A methionine on one strand of the target, a SpoU rRNA methylase family enzyme from Methanococcaceae, lies among the strands, helices and loops that make up the site examined here. The binder is a nanobody of 114 residues, and each chain is numbered sequentially, without an antibody numbering scheme. Nothing here is measured: all structures and effects on binding are computed.

Target sequence: MFIALHNTFSSKQLEEFTKTVFGMGIDSVIFTRATGSAAQNGVPIAQKLAIKLNKNLMFLEDIDDAVEILNPERVILVADRGIASEKIDFKSIGKRDLIIFSGNSSGFSKKELEKGNGMHILENNIGAIGEVAIFLYKMNE

Starting nanobody: QVQLVESGGGLVQAGGSLRLSCAASGSTVGDYIMGWYRQAPGKQRELVAAINPEGRTYYADSVKGRFTLSRDNAKNTVYLQMNSLKPEDTAVYYCNVLDGNAYWGQGTQVTVSS

Backbone model:
């Protein structure tokens, strides 16, 4: 499976997402449309960590670029229950699935949701760091 | 353990061309997403091109139309053909595996003079 964070502008969110995903045993993290402080300050910090740990980061312009290079079997967009009524089925997640978390509280646009399947993990939104940590924990049960 | 060796860098005038090679051992390049990164002095390391097992390619906007990534499975090697080189392409170029474990090597220096 592939893990991505879309549309973060926070350097701390980008750094902590990277640390969480690497610490949970995933060797590659994808960022799409990282902007503002995330791009200016967060990317250098995350890149230093990836080099130190012999792990990979991809900084891509948009979700379409990630789909193009990864050629995933499924694209799963983790969204709030109110937007995505389908609950994620952890047992169905395969090696070629791309799981995208939102780095923006506004979530995914309608156009972005059309690029894959919207699914929710939790009843309530706890943010991308908590969501990816719970996702990866459930994948390892 | 995958080992990757970059080569083909050098000094070239603006508008010129270079072909970089990434020779792999210990694994098959056709089974992985292979990428070329570059790092200019004082800049962060950036992904410039990638090729997946199916042969799909990705290029950063700054190199689209000028750079071409290819793979020779028989030689277990990926190539980056760099045409119409500009001074801003000056960097150390690295190859790596994007969806597996590989170590960062020393890279190959590309210097484009105006």
């Amino acid at each position: 499976m592939f893990i991505a964070l879309h549309n973060t502008f926070s350097s701390k969110q980008l750094e902590e997402f990277t640390k969480t995903v690497f610490g949970m045993g995933i060797d590659s993290v994808i960022f799409t449309r990282a902007t503002g402080s995330a791009a200016q300050n967060g990317v250098p910090i995350a890149q230093k960590l990836a080099i130190k740990l012999n792990k990979n980061l991809m900084f891509l312009e948009d979700i379409d670029d990630a789909v193009e290079i990864l050629n995933p079997e499924r694209v799963i967009l983790v969204a709030d229950r109110g937007i995505a009524s389908e609950k994620i089925d952890f047992k169905s997640i395969g090696k070629r699935d791309l799981i995208i978390f939102s780095g923006n509280s506004s979530g995914f646009s309608k156009k972005e949701l059309e690029k894959g399947n919207g699914m929710h993990i939790l009843e309530n939104n706890i943010g991308a760091i908590g969501e990816v940590a719970i996702f990866l924990y459930k994948m390892n049960e | 353990q995958v080992q990757l060796v970059e080569s083909g860098g050098g000094l070239v005038q603006a508008g010129g061309s270079l072909r970089l090679s990434c020779a792999a051992s210990g694994s098959t390049v056709g089974d992985y997403i292979m990428g070329w990164y570059r790092q200019a002095p004082g800049k962060q390391r950036e992904l410039v091109a990638a090729i997946n097992p199916e042969g799909r390619t990705y290029y950063a906007d700054s190199v689209k139309g000028r750079f071409t990534l290819s793979r020779d499975n028989a030689k277990n090697t990926v190539y980056l053909q760099m045409n119409s080189l500009k001074p801003e392409d000056t960097a150390v170029y690295y190859c790596n595996v994007l969806d597996g474990n590989a170590y960062w090597g020393q890279g190959t220096q590309v210097t484009v003079s105006s």

That methionine, target M58, initially meets L98 of the binder's CDR3. Binder I33, A50, N52 and Y58 gather around target I69, while framework residues reach target V43, Q47, I51 and L57. Each round applies one or more swaps to the reference, meaning the best design so far.

Round 1 combines G30S, Y58L and L98F, which are predicted to improve binding. Binder L98 packs only against target M58, whereas F98 spreads across S28, I30, N56, M58 and L70 and adds a backbone hydrogen bond to N56. The broad ring plausibly covers this largely nonpolar patch better. In CDR2, L58 keeps the tyrosine's contacts with target D65 and I69 but gives up L60, and position 30 makes no lasting contact either way. The gain belongs to the swaps jointly, and all three enter the reference.

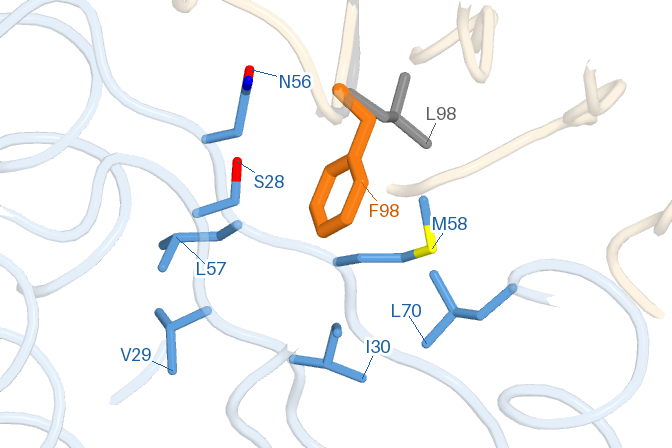
L98F beside target S28, I30, N56, M58 and L70, with the old side chain gray, the new one orange and target residues blue. Each close-up shows one of several predicted models, with close polar atoms joined by dashes; the discussion ignores those that don't recur across predictions.

In round 2, F98Y with Y103S yields a binder expected to grip the target less firmly than the reference. Y98 covers the same target residues as phenylalanine but loses the backbone hydrogen bonds to S28 and N56. Binder S103 gains a hydrogen bond to target N54, where the tyrosine had no stable contact. The added hydroxyl at 98 may suit the nonpolar patch poorly, although the two swaps cannot be separated. Neither is kept.

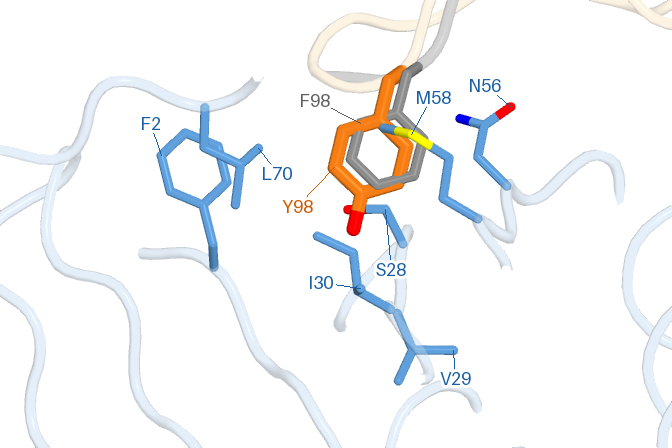
F98Y among target F2, S28, I30, N56, M58 and L70.

Round 3 evaluates T28K, L58M and D99A, which together hurt predicted binding. The methionine at binder position 58 reaches target L60 as well as D65 and I69, but binder R56 no longer rests against target E68. Position 28 in CDR1 stays clear of the target, and position 99 in CDR3 only grazes it before and after. These small shifts do not clearly explain the decline, and the reference stands.

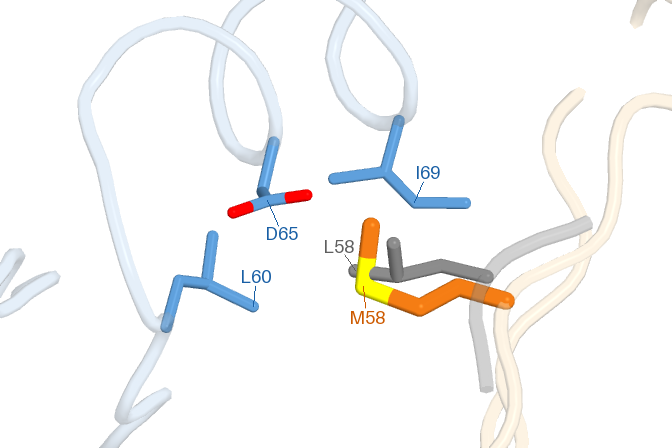
L58M next to target L60, D65 and I69.

In round 4, G100A alone is predicted to improve binding greatly. The CDR3 glycine only brushes target D27, while alanine forms a backbone-to-backbone hydrogen bond with it. Because alanine allows fewer backbone conformations, it may hold the loop in a shape suited to that bond. The framework also adjusts: binder Y37 now packs against and hydrogen-bonds to target N56, and L47 meets target M58. Hydrogen bonds from binder N96 and V97 to target N56, and from binder R56 to target N71, disappear. A100 is carried forward.

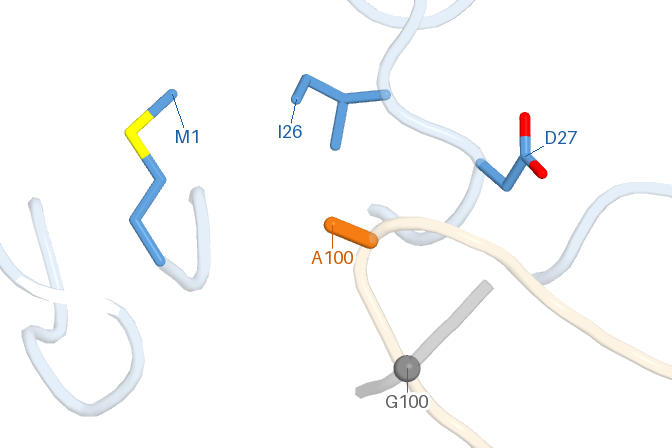
G100A near target M1, I26 and D27, with the old binder laid onto the new pose.

Round 5, with N52F, E54D and F98D, yields a binder expected to grip far less firmly, and no reliable bound arrangement emerges. In the reference, binder N52 hydrogen-bonds to the backbone of target E68 and I69, E54 bonds to target N71, and F98 lies on F2, S28, I30, N56 and M58. Phenylalanine at 52 cannot make those side-chain bonds, and aspartate at 98 would put a charge on a greasy surface. Either could be responsible, as could the shorter reach of D54, and the set is discarded.

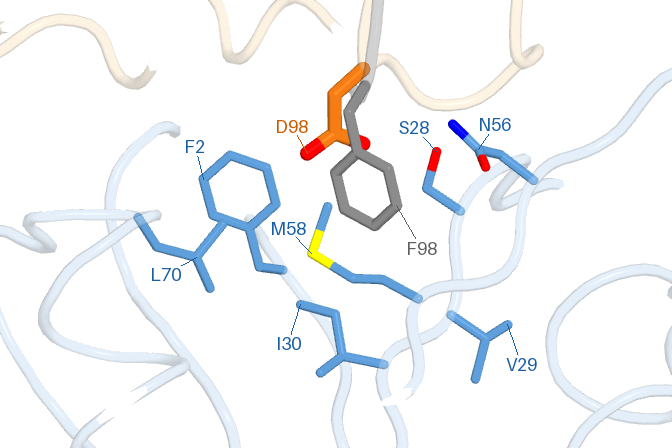
F98D by target F2, S28, I30, N56 and M58, with the variant laid onto the earlier design's pose.

Round 6 evaluates I33T, which hurts computed binding severely. Binder I33, in CDR1, packs against target I69 and L70. Threonine exchanges that packing for a hydrogen bond to the I69 backbone, while binder N52 loses its own bond to that backbone and W104 loses one to target N54. A new polar contact seems poor compensation for nonpolar cover at this spot, so I33 stays.

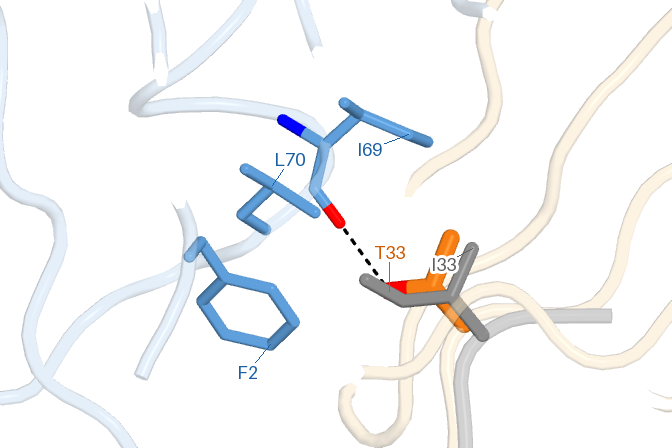
I33T facing target F2, I69 and L70.

In round 7, T28I and A100G are predicted to impair binding greatly. Binder position 28 remains away from the target. Restoring glycine removes the backbone bond with target D27 and undoes much of the rearrangement of round 4: binder Y37 and L47 let go of target N56 and M58, and the bonds from N96 and V97 return. This mirror image points to the glycine as the likely cause, and the reference is unchanged.

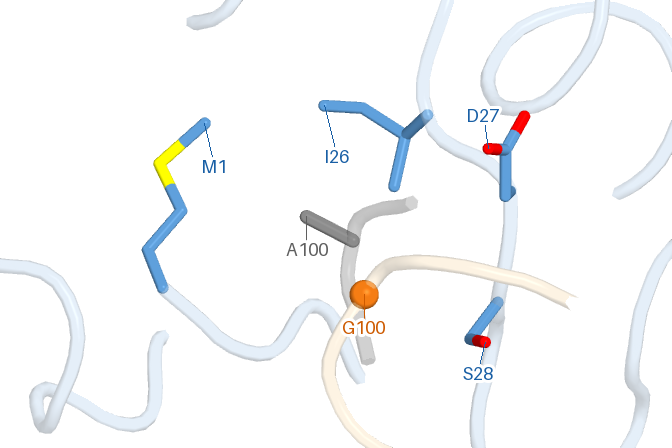
A100G near target I26, D27 and S28.

Round 8 pairs Y32V with F98R and yields a binder expected to hold the target much more weakly. The variant has no dependable docked structure. Binder Y32 makes no lasting target contact in the reference, though it could support the shape of CDR1. Arginine at 98 replaces the ring on target F2, I30 and M58 with a flexible, charged chain, which is the more obvious mismatch. Both swaps are dropped.

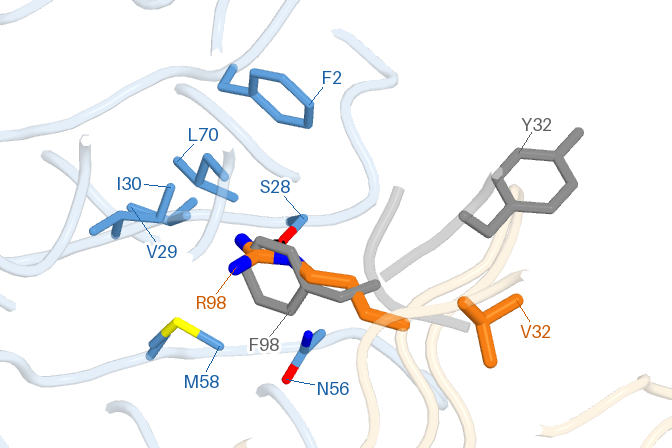
F98R and Y32V, with target F2, S28, I30, N56 and M58.

Round 9 evaluates A100V and N101K, which help predicted binding. Binder V100 preserves the backbone bond with target D27, and K101, like the asparagine before it, only skims that residue. Binder I33 shifts its packing from target I69 to F2. The branched valine may restrict the loop further, and lysine may benefit from the nearby negative charge, but no salt bridge appears and the contacts do not settle the cause. Both swaps join the reference.

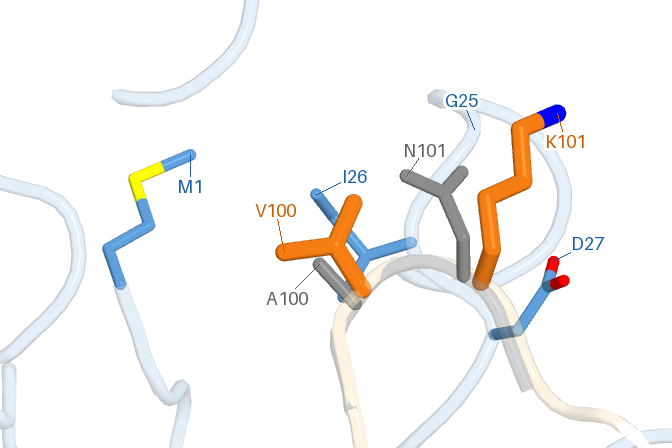
A100V and N101K beside target G25, I26 and D27.

In round 10, N52L is predicted to impair binding greatly, leaving no credible bound pose. Binder N52 both packs against target I69 and hydrogen-bonds to the backbone of E68 and I69, at the end of a helix. Leucine is similar in size but has no polar group. This single swap suggests that the amide's hydrogen bonds matter more than bulk, in keeping with the loss of the pose when phenylalanine is tried here in round 5. N52 is retained.

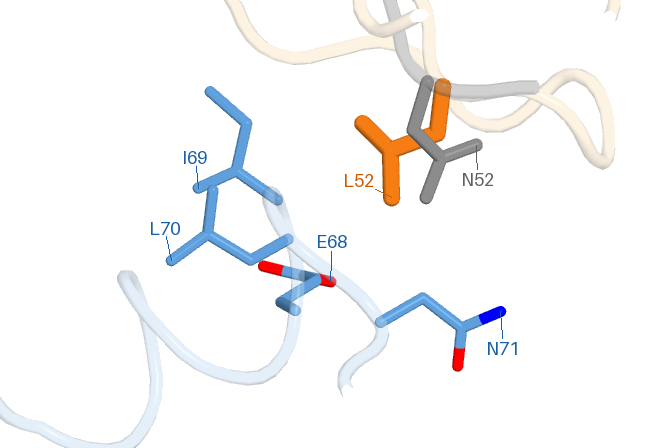
N52L at target E68, I69, L70 and N71.

Round 11 brings R56Y, N96L and F98G, yielding a binder expected to grip far less firmly, with no trustworthy placement on the target. In the reference, binder R56 leans on target E68 and N96 lightly touches target N56. Glycine at 98 removes the whole side chain that covers the target's strands and probably loosens CDR3 as well. That is a plausible cause, though not an isolated one, and none of the swaps is kept.

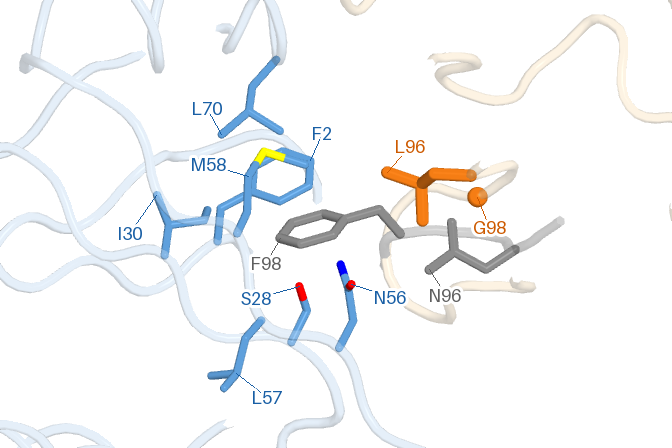
F98G and N96L, with target F2, S28, I30, N56 and M58.

Round 12 evaluates F98M, which by itself hurts modelled binding severely. Methionine still contacts target S28 and M58 but no longer packs on F2, I30 or N56. Both side chains are hydrophobic, so that property alone appears insufficient: the patch seems to need the width and rigidity of the phenyl ring. F98 remains in the reference.

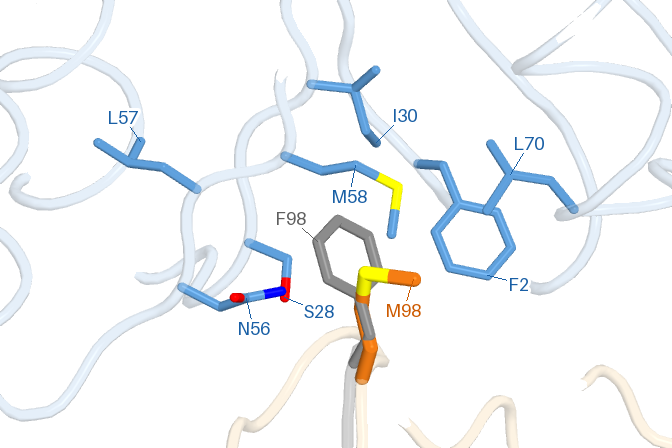
F98M over target F2, S28, I30, N56 and M58.

In round 13, R56N, L58Y and V100N are predicted to impair binding. Binder N100 keeps the backbone bond with target D27 and adds contact with I26, and Y58 regains target L60. However, the asparagine at binder position 56 scarcely reaches target E68, binder Y37 loses its bond to the target L57 backbone, and N52 stops packing on I69. Those losses may outweigh the additions, and the set is not adopted.

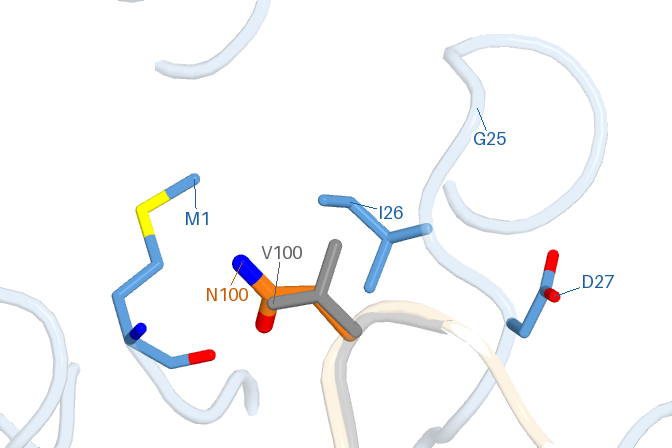
V100N alongside target G25, I26 and D27.

Round 14 introduces F98L, D99R and K101E into CDR3, yielding a binder expected to grip much less firmly. No convincing complex is obtained. Leucine restores the smaller starting residue at 98. The other swaps reverse charges at binder D99, whose backbone bonds to target S28, and at K101, which sits by target D27. Reduced packing and repulsion between E101 and D27 are both possible explanations. The reference stands.

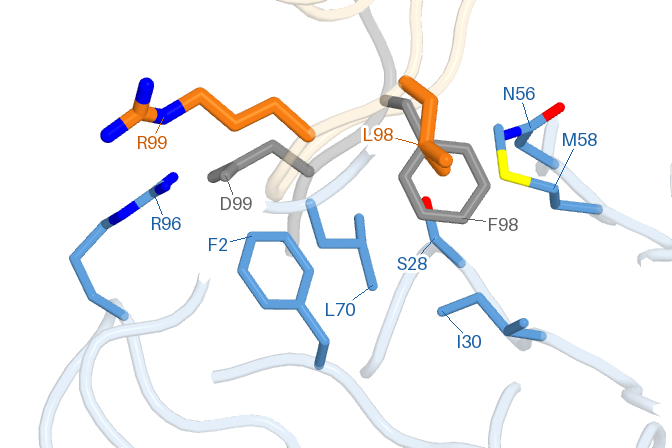
F98L and D99R, with target F2, S28, I30, M58 and R96.

Round 15 evaluates I33V and R56G, which neither help nor hurt predicted binding. Binder V33 keeps target L70 but falls short of F2, and G56 gives up the packing on target E68. Unless the effects offset each other, neither lost contact seems essential. Valine has nearly the shape of the threonine from round 6, which suggests that polarity matters more than size at position 33. With no gain, the swaps are left out.

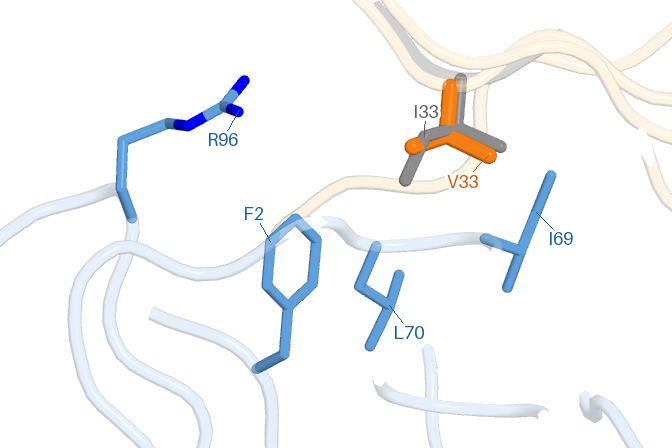
I33V near target F2, I69 and L70.

In round 16, I51L, F98Y and A102K are predicted to impair binding greatly, and the variant finds no reliable pose. Binder I51 in CDR2 hardly meets target I69, whereas A102 lies against target D27 and bonds to it through the backbone. Lysine may be too long for that close approach despite its complementary charge. Tyrosine at 98 keeps a pose in round 2, so it may not account for the whole loss. None of these swaps is carried forward.

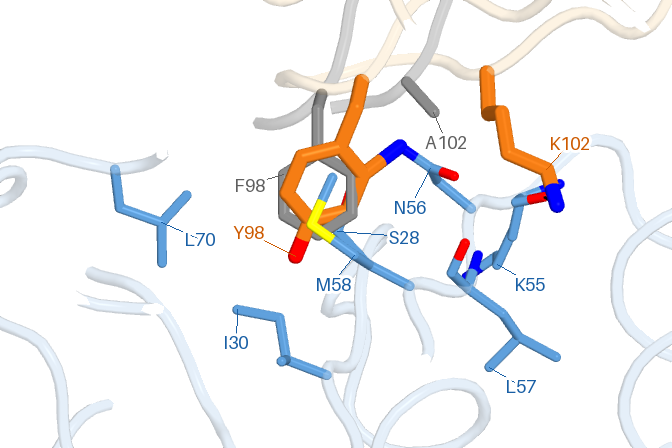
F98Y and A102K, with target S28, I30, K55, N56 and M58.

The best design overall is that of round 9, which carries G30S, Y58L, L98F, G100V and N101K. It is predicted to bind far better than the starting nanobody, with a confidently modelled interface.

Final nanobody: QVQLVESGGGLVQAGGSLRLSCAASGSTVSDYIMGWYRQAPGKQRELVAAINPEGRTLYADSVKGRFTLSRDNAKNTVYLQMNSLKPEDTAVYYCNVFDVKAYWGQGTQVTVSS

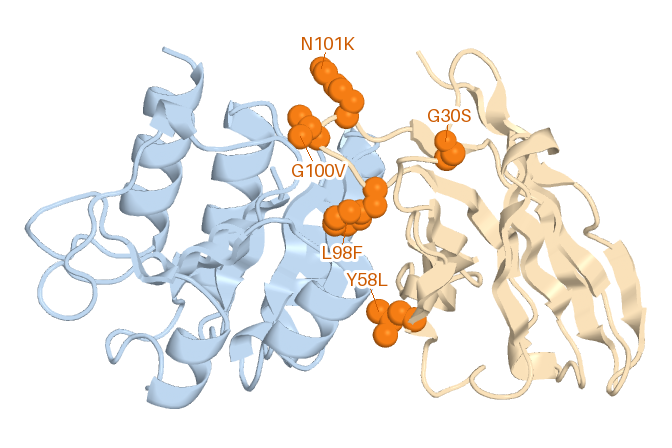
The final complex, with the target pale blue, the binder pale orange and side chains that differ from the start shown as orange spheres.

For this target, the predictions favor phenylalanine at binder position 98, covering target F2, S28, I30, N56 and M58. Methionine is a poor substitute, and every variant that puts a charged, smaller or hydroxyl-bearing residue in its place also fares worse, although those carry other swaps. At position 100 they favor a non-glycine residue such as alanine or valine, which supports backbone pairing with target D27, flanked by further backbone bonds from binder D99 and A102.

At the helix end around target E68 to L70, the predictions favor asparagine at binder position 52 for backbone hydrogen bonds, and a nonpolar branched residue at 33, with binder R56 apparently less important. Framework Y37, R45, L47 and W104 complete the modelled interface along target N54 to M58 and the adjoining helix, but are not varied here. The swaps to avoid are those that remove the phenyl ring at 98, restore glycine at 100, make 52 hydrophobic or make 33 polar.